Fitting a nanobody to the helical face of a Nas2 domain

A helical surface that mixes oily side chains with charged and polar ones poses a double problem: a binder has to shield the former from water while leaving the latter with water or a suitable partner. The site considered here, on a Nas2 N-terminal domain-containing protein from Acariformes, was such a surface. All structures and binding outcomes below were computed, and none was measured.

Target sequence: MMSSDTANDRQQALRKELLDLNSQRSKLENDIKEWQSILASQSVGMNDSLVDNNGFPRNDIDIHQIRIARNKIICLNNDIKILMTQIEEKLFAFHDLAKSQDNTNDTNSHK

Starting nanobody sequence: EVQLVESGGGLVQPGGSLRLSCAASGFTIEDTDVIGWVRRAPGKGEELVARLFVVLGWTSYADSVKGRFTISADISKNTAYLQMNSLRVEDTAVYYCAKSSDPSIYRPNYFDYWGQGTLVTVSS

Numbering runs sequentially along each chain, not by an antibody scheme. The nanobody met the target through its loops CDR1, CDR2 and CDR3. Each variant was made by swapping binder residues in the reference, meaning the best design so far, and was compared with it.

The first variant changed valine 55 to glutamine in CDR2, where the valine lay against the target's Leu18 and Phe94. With this swap, the modelled binder appeared to bind far less tightly. No reliable bound arrangement emerged, perhaps because a polar amide is costly to bury between oily groups.

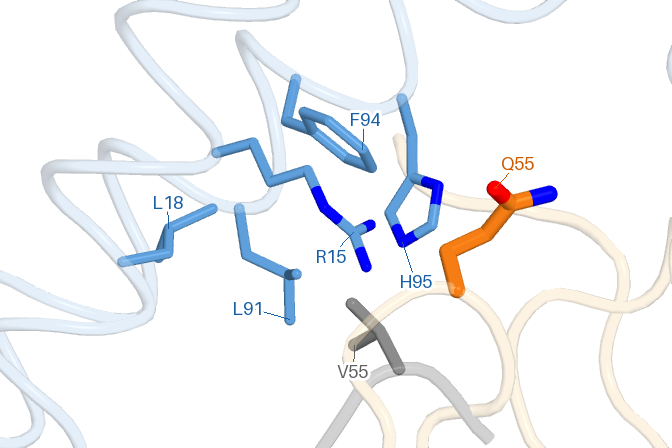
Valine 55 to glutamine, with the old side chain in gray, the new one in orange, and target residues including Leu18 and Phe94 in blue. Each close-up shows one of several predicted models, with close polar atoms joined by dashes; only those that persist from model to model count as bonds in the text.

Aspartate 31 to valine came together with serine 101 to leucine. The aspartate, in CDR1, formed a salt bridge with the target's Arg15, and the serine, in CDR3, had a backbone hydrogen bond with its His95. The prediction was a large impairment. The binder could not be placed with confidence; losing the charge pair may have mattered, but the swaps were not separated.

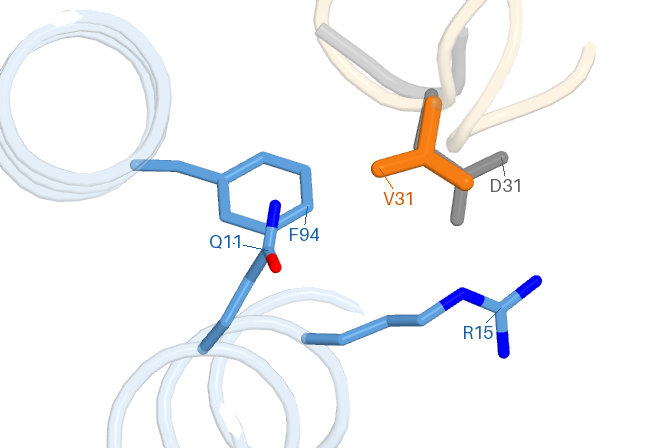
Aspartate 31 to valine, laid onto the reference's pose, near target Gln11, Arg15 and Phe94.

Aspartate 31 to tryptophan replaced the partner of the target's Arg15 with an aromatic ring system. This was computed to be unfavorable. Its contacts remained uncertain, but a bulky neutral group presumably could not stand in for an acid.

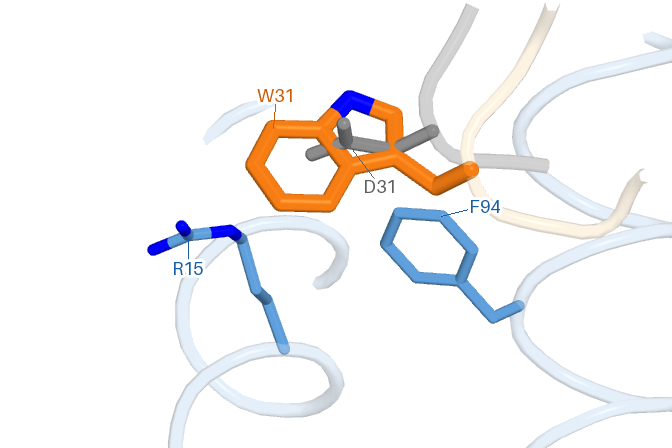
Aspartate 31 to tryptophan beside target Arg15 and Phe94.

Leucine 56 to serine altered a CDR2 residue that rested on the target's Leu18 and Asn22. Much weaker binding was computed. No convincing complex formed, and serine was probably too small and polar to cover that patch.

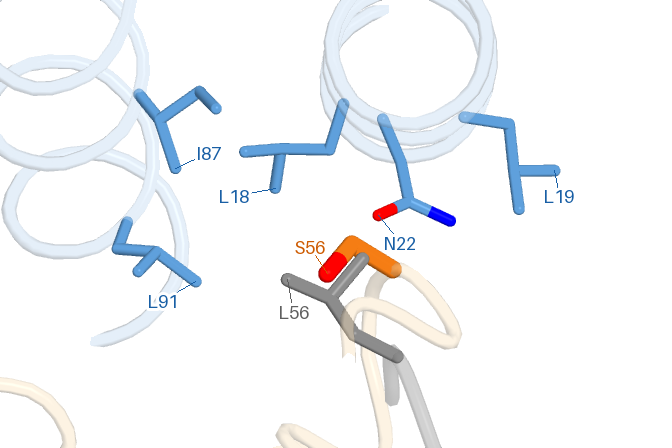
Leucine 56 to serine among target Leu18, Asn22 and Leu91.

Aspartate 31 to glutamate lengthened the acid paired with the target's Arg15 by one carbon. Checked in silico, it looked like an upgrade, and it became the reference. Glu31 kept the salt bridge and also lay against the target's Phe94. Elsewhere, binder Phe53 met target Leu91, and binder Tyr106 gained a backbone hydrogen bond with target Glu88, while the binder's Val55 and Trp58 parted from the target's Leu18 and Asn22, respectively. The extra reach may have let the loops settle differently without breaking the charge pair.

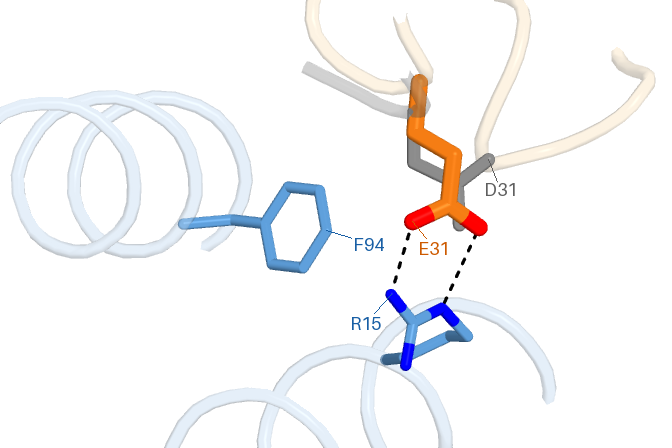
Aspartate 31 to glutamate beside target Arg15 and Phe94.

Tyrosine 106 to serine changed a CDR3 residue that touched the target's Met84 and Glu88 and had a backbone hydrogen bond with the latter. With serine, the binder was predicted to hold more tightly, and the swap was carried forward. Ser106 gave up the packing but kept the backbone bond and added a side-chain hydrogen bond to target Glu88. A short hydroxyl group plausibly suited that carboxylate better than the long phenol did.

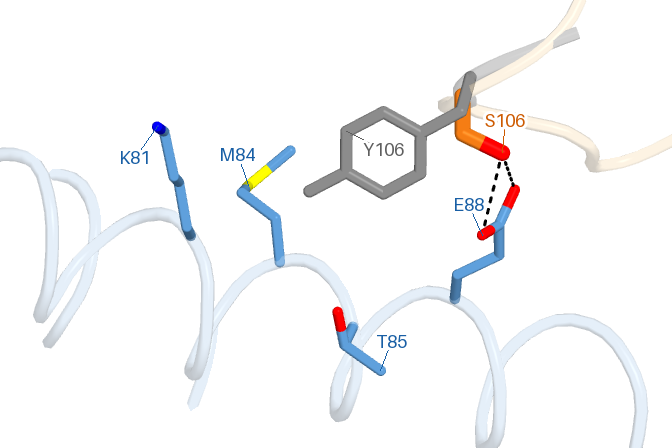
Tyrosine 106 to serine near target Met84, Thr85 and Glu88.

Leucine 56 to asparagine came next. By now the leucine touched the target's Leu18, Asn22 and Leu91, with a backbone hydrogen bond to Asn22. A severe impairment was predicted, and no trustworthy placement was found. Since asparagine is close to leucine in size, this result and the earlier serine suggested that the position needed hydrocarbon.

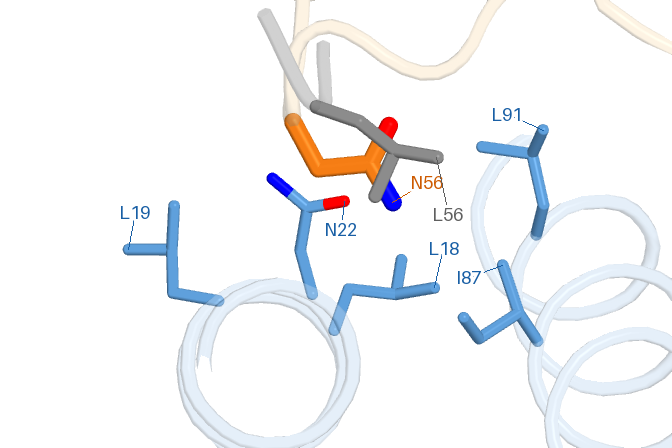
Leucine 56 to asparagine among target Leu18, Asn22 and Leu91.

Proline 103 to tryptophan replaced a CDR3 residue nestled against the target's Leu91, Phe92 and His95. The swap was modelled as strongly unfavorable. The bound geometry was unresolved; tryptophan may have been too large, and the loop may also have missed proline's stiffness.

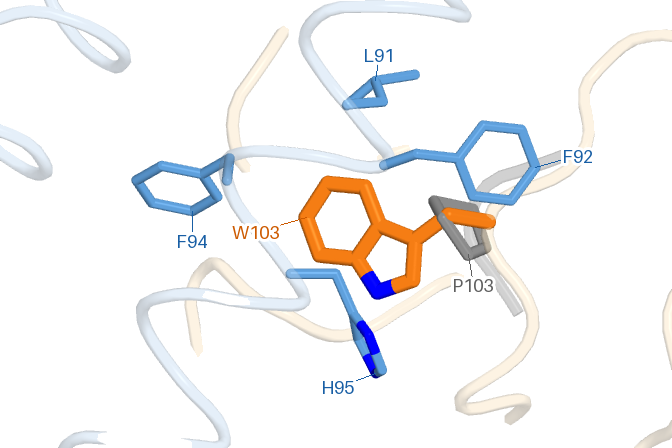
Proline 103 to tryptophan near target Leu91, Phe92 and His95.

Serine 101 to tyrosine was paired with serine 106 to tyrosine. The serines had been hydrogen bonded to the target's His95 and Glu88, respectively. The computation gave far weaker binding. Tyr101 kept its backbone bond and leaned on target His95, whereas Tyr106 touched target Met84 and lost the bonds to Glu88. That loss was a plausible cause, consistent with the earlier comparison at 106, though Tyr101 may have contributed.

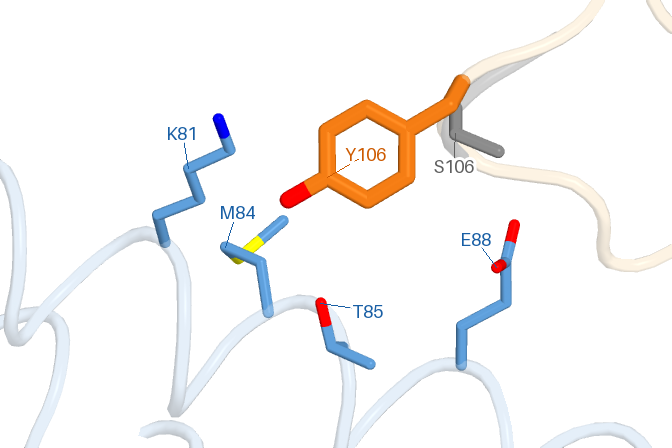
Serine 106 to tyrosine near target Met84, Thr85 and Glu88.

Another variant combined glutamate 31 to leucine with valine 55 to isoleucine. Both old residues touched the target's Phe94, and the glutamate also paired with its Arg15. In silico, this looked like a major downgrade. No dependable complex was obtained. Removing the acid was a likely factor, and isoleucine could not be judged separately.

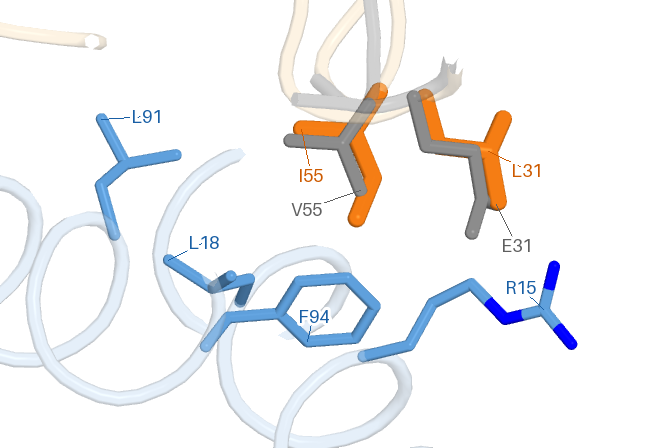
Valine 55 to isoleucine and glutamate 31 to leucine, with target Arg15, Leu18 and Phe94.

Threonine 32 to valine accompanied valine 55 to aspartate. The threonine, in CDR1, sat against the target's Phe94 and His95, and the valine against the same Phe94. With both swaps, the binder was expected to bind much less tightly. Its position was uncertain. A charge beside an aromatic face probably carried a penalty, echoing glutamine at 55, but the swap at 32 could have shared the blame.

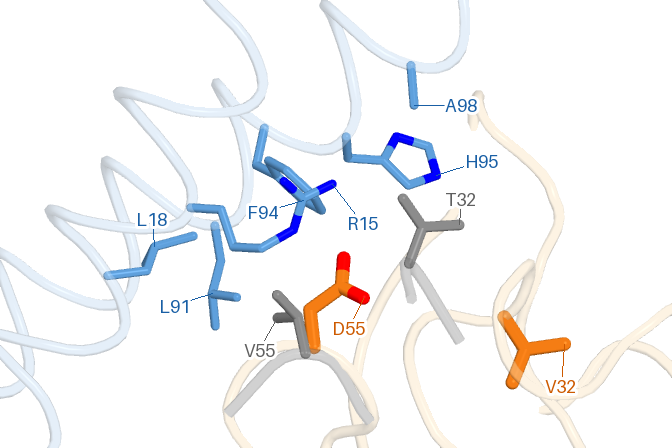
Valine 55 to aspartate and threonine 32 to valine, laid onto the reference's pose, near target Leu18, Phe94 and His95.

Glutamate 31 to aspartate was tried with proline 103 to valine. The glutamate engaged the target's Arg15 and Phe94, and the proline its Leu91, Phe92 and His95. The model pointed to a large impairment and offered no firm binding mode. Either the shorter acid or the loss of the proline ring could have been responsible.

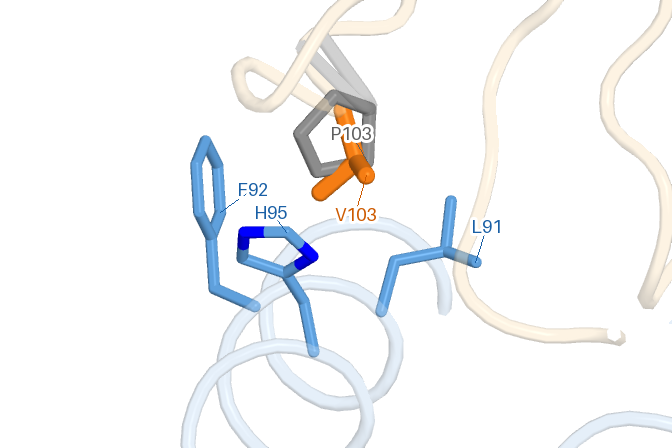
Proline 103 to valine near target Leu91, Phe92 and His95.

Serine 104 to glutamate changed a CDR3 residue in contact with the target's Phe92. The predicted effect was highly unfavorable. Glu104 lay close to the target's Glu88, which lost its hydrogen bonds with binder Ser106. Binder Glu31 also stopped packing against target Arg15, although binder Ile105 reached target Ile87. Repulsion between the neighboring acids probably disturbed the loop.

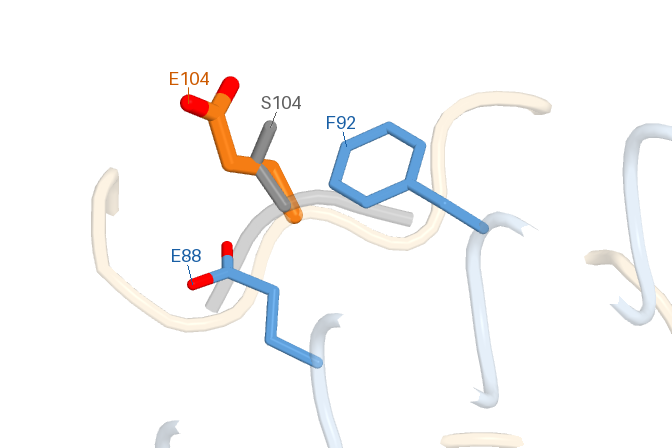
Serine 104 to glutamate beside target Glu88 and Phe92.

Isoleucine 105 to lysine replaced a CDR3 residue seated among the target's Met84, Glu88 and Leu91, with a backbone hydrogen bond to Glu88. Computed binding was much weaker, with no credible docked structure. Any attraction to that glutamate was presumably outweighed by putting a charge among oily side chains.

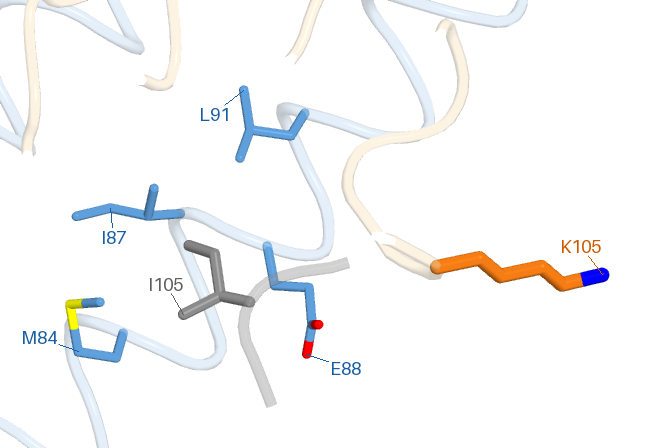
Isoleucine 105 to lysine, laid onto the reference's pose, among target Met84, Ile87, Glu88 and Leu91.

Phenylalanine 53 to isoleucine exchanged the CDR2 ring that rested on the target's Leu91 for a branched chain. It looked like a steep downgrade in the model. Ile53 only grazed that leucine, and binder Ile105 lost contact with it too. Being hydrophobic was apparently not enough without the ring's reach.

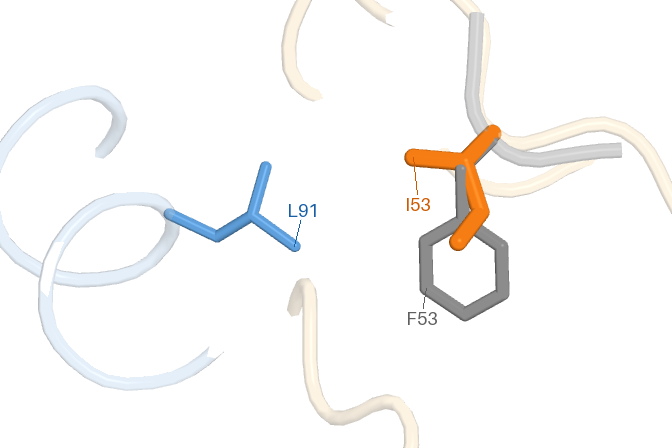
Phenylalanine 53 to isoleucine beside target Leu91.

Glutamate 31 to aspartate was then made alone, at the contact with the target's Arg15 and Phe94. With aspartate, the modelled binder appeared to bind far less tightly. It had no well-defined placement, even though aspartate had formed the salt bridge in the starting design. This supported the importance of length, and meant that the earlier paired result said little about valine at 103.

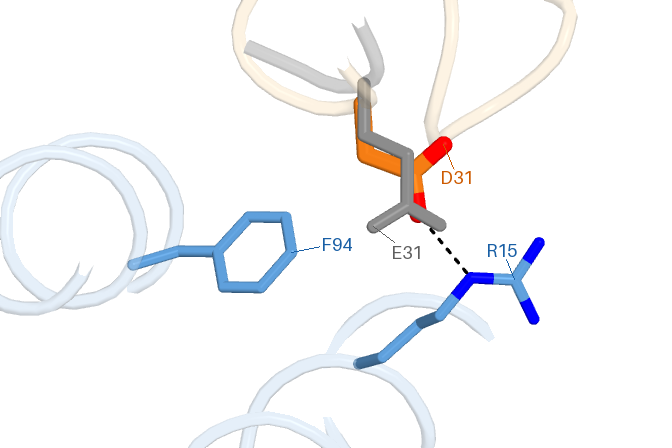
Glutamate 31 to aspartate beside target Arg15 and Phe94.

Leucine 56 to isoleucine was combined with serine 106 to phenylalanine. The leucine touched the target's Leu18, Asn22 and Leu91, and the serine was hydrogen bonded to its Glu88. An improvement was predicted, and this variant became the reference. Ile56 kept the contacts with target Leu18 and Asn22, including the backbone bond, but left Leu91. Phe106 lacked serine's side-chain bond, yet kept the backbone one and spread over target Met84, Thr85 and Glu88. Broader packing may have repaid the loss, though neither swap could be credited alone, and the contacts did not explain why the similar tyrosine had fared differently.

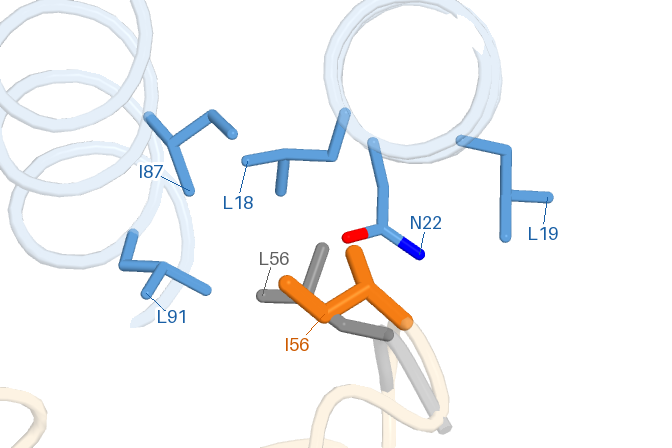
Leucine 56 to isoleucine among target Leu18, Asn22 and Leu91.

Isoleucine 56 to valine came with serine 104 to asparagine. The isoleucine lay on the target's Leu18 and Asn22, while the serine now only brushed its Glu88 and Phe92. The pair was computed to be very unfavorable, and its contacts could not be established. Valine may have been too short, or asparagine may have crowded CDR3.

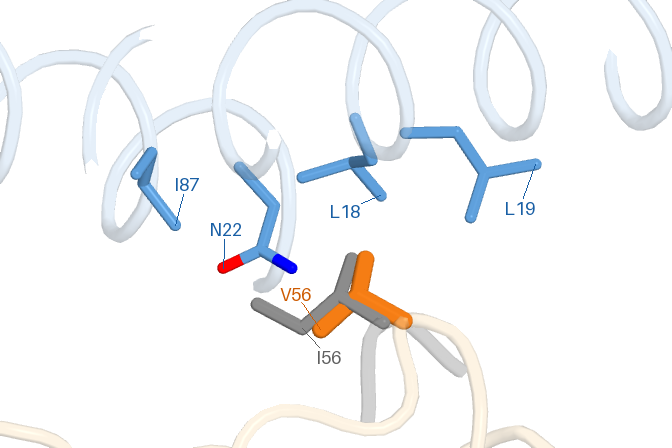
Isoleucine 56 to valine near target Leu18, Leu19 and Asn22.

Phenylalanine 106 to leucine replaced the ring lying across the target's Met84, Thr85 and Glu88. The calculation indicated weaker binding, so phenylalanine stayed. Leu106 kept the backbone bond and its contacts with target Thr85 and Glu88, but missed Met84. Binder Ile105 gained target Ile87, and binder Glu31 lost its packing against target Arg15. Leucine seemingly offered neither the ring's coverage nor serine's hydrogen bonding.

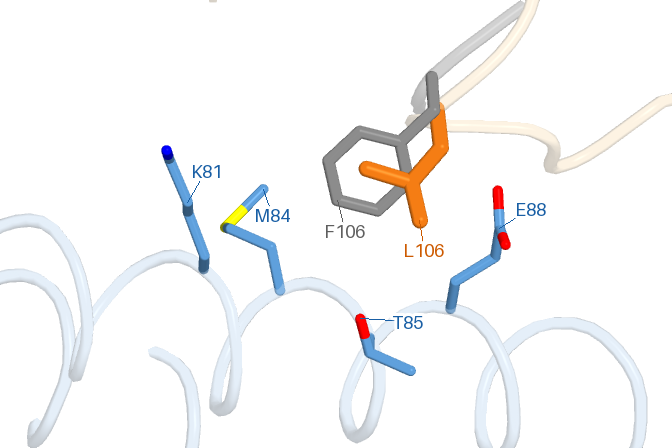
Phenylalanine 106 to leucine near target Met84, Thr85 and Glu88.

The best design overall differed from the start by aspartate 31 to glutamate, leucine 56 to isoleucine and tyrosine 106 to phenylalanine. Its predicted binding was far better than the start's, with moderate confidence in the modelled interface.

Final nanobody sequence: EVQLVESGGGLVQPGGSLRLSCAASGFTIEETDVIGWVRRAPGKGEELVARLFVVIGWTSYADSVKGRFTISADISKNTAYLQMNSLRVEDTAVYYCAKSSDPSIFRPNYFDYWGQGTLVTVSS

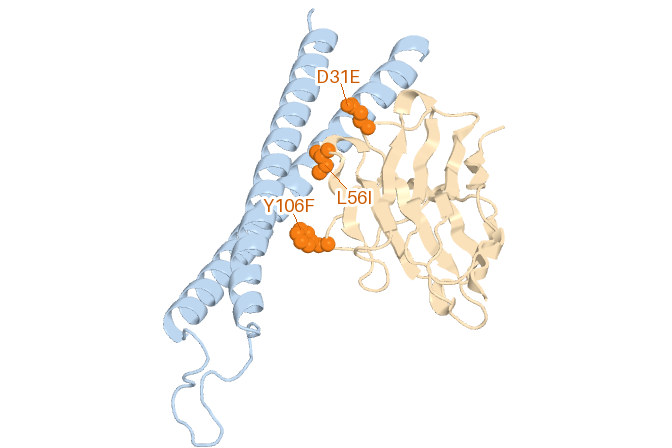
The whole final complex, with the target in pale blue, the binder in pale orange and the side chains that differ from the start as orange spheres.

Taken together, the predictions favored a binder with a closely fitted hydrophobic center. Phe53, Pro103 and Ile105 gathered around the target's Leu91, Thr32 and Val55 met its Phe94, isoleucine or leucine at 56 covered its Leu18 and Asn22, and Trp58 lay on its Arg25 and Met84. Around that center, they favored glutamate at 31 to reach the target's Arg15, and the best design kept backbone hydrogen bonds from Ser101 to target His95 and from positions 105 and 106 to target Glu88. Position 106 had two workable answers: a hydrogen-bonding serine or, alongside Ile56, a broadly packing phenylalanine.

The predictions argued against polar or charged side chains at binder positions 55, 56 and 105, a shorter or neutral residue at 31, and an acid at 104, where a small serine served. They also disfavored tryptophan's bulk at 103 and trading the rings at 53 and 106 for smaller branched chains.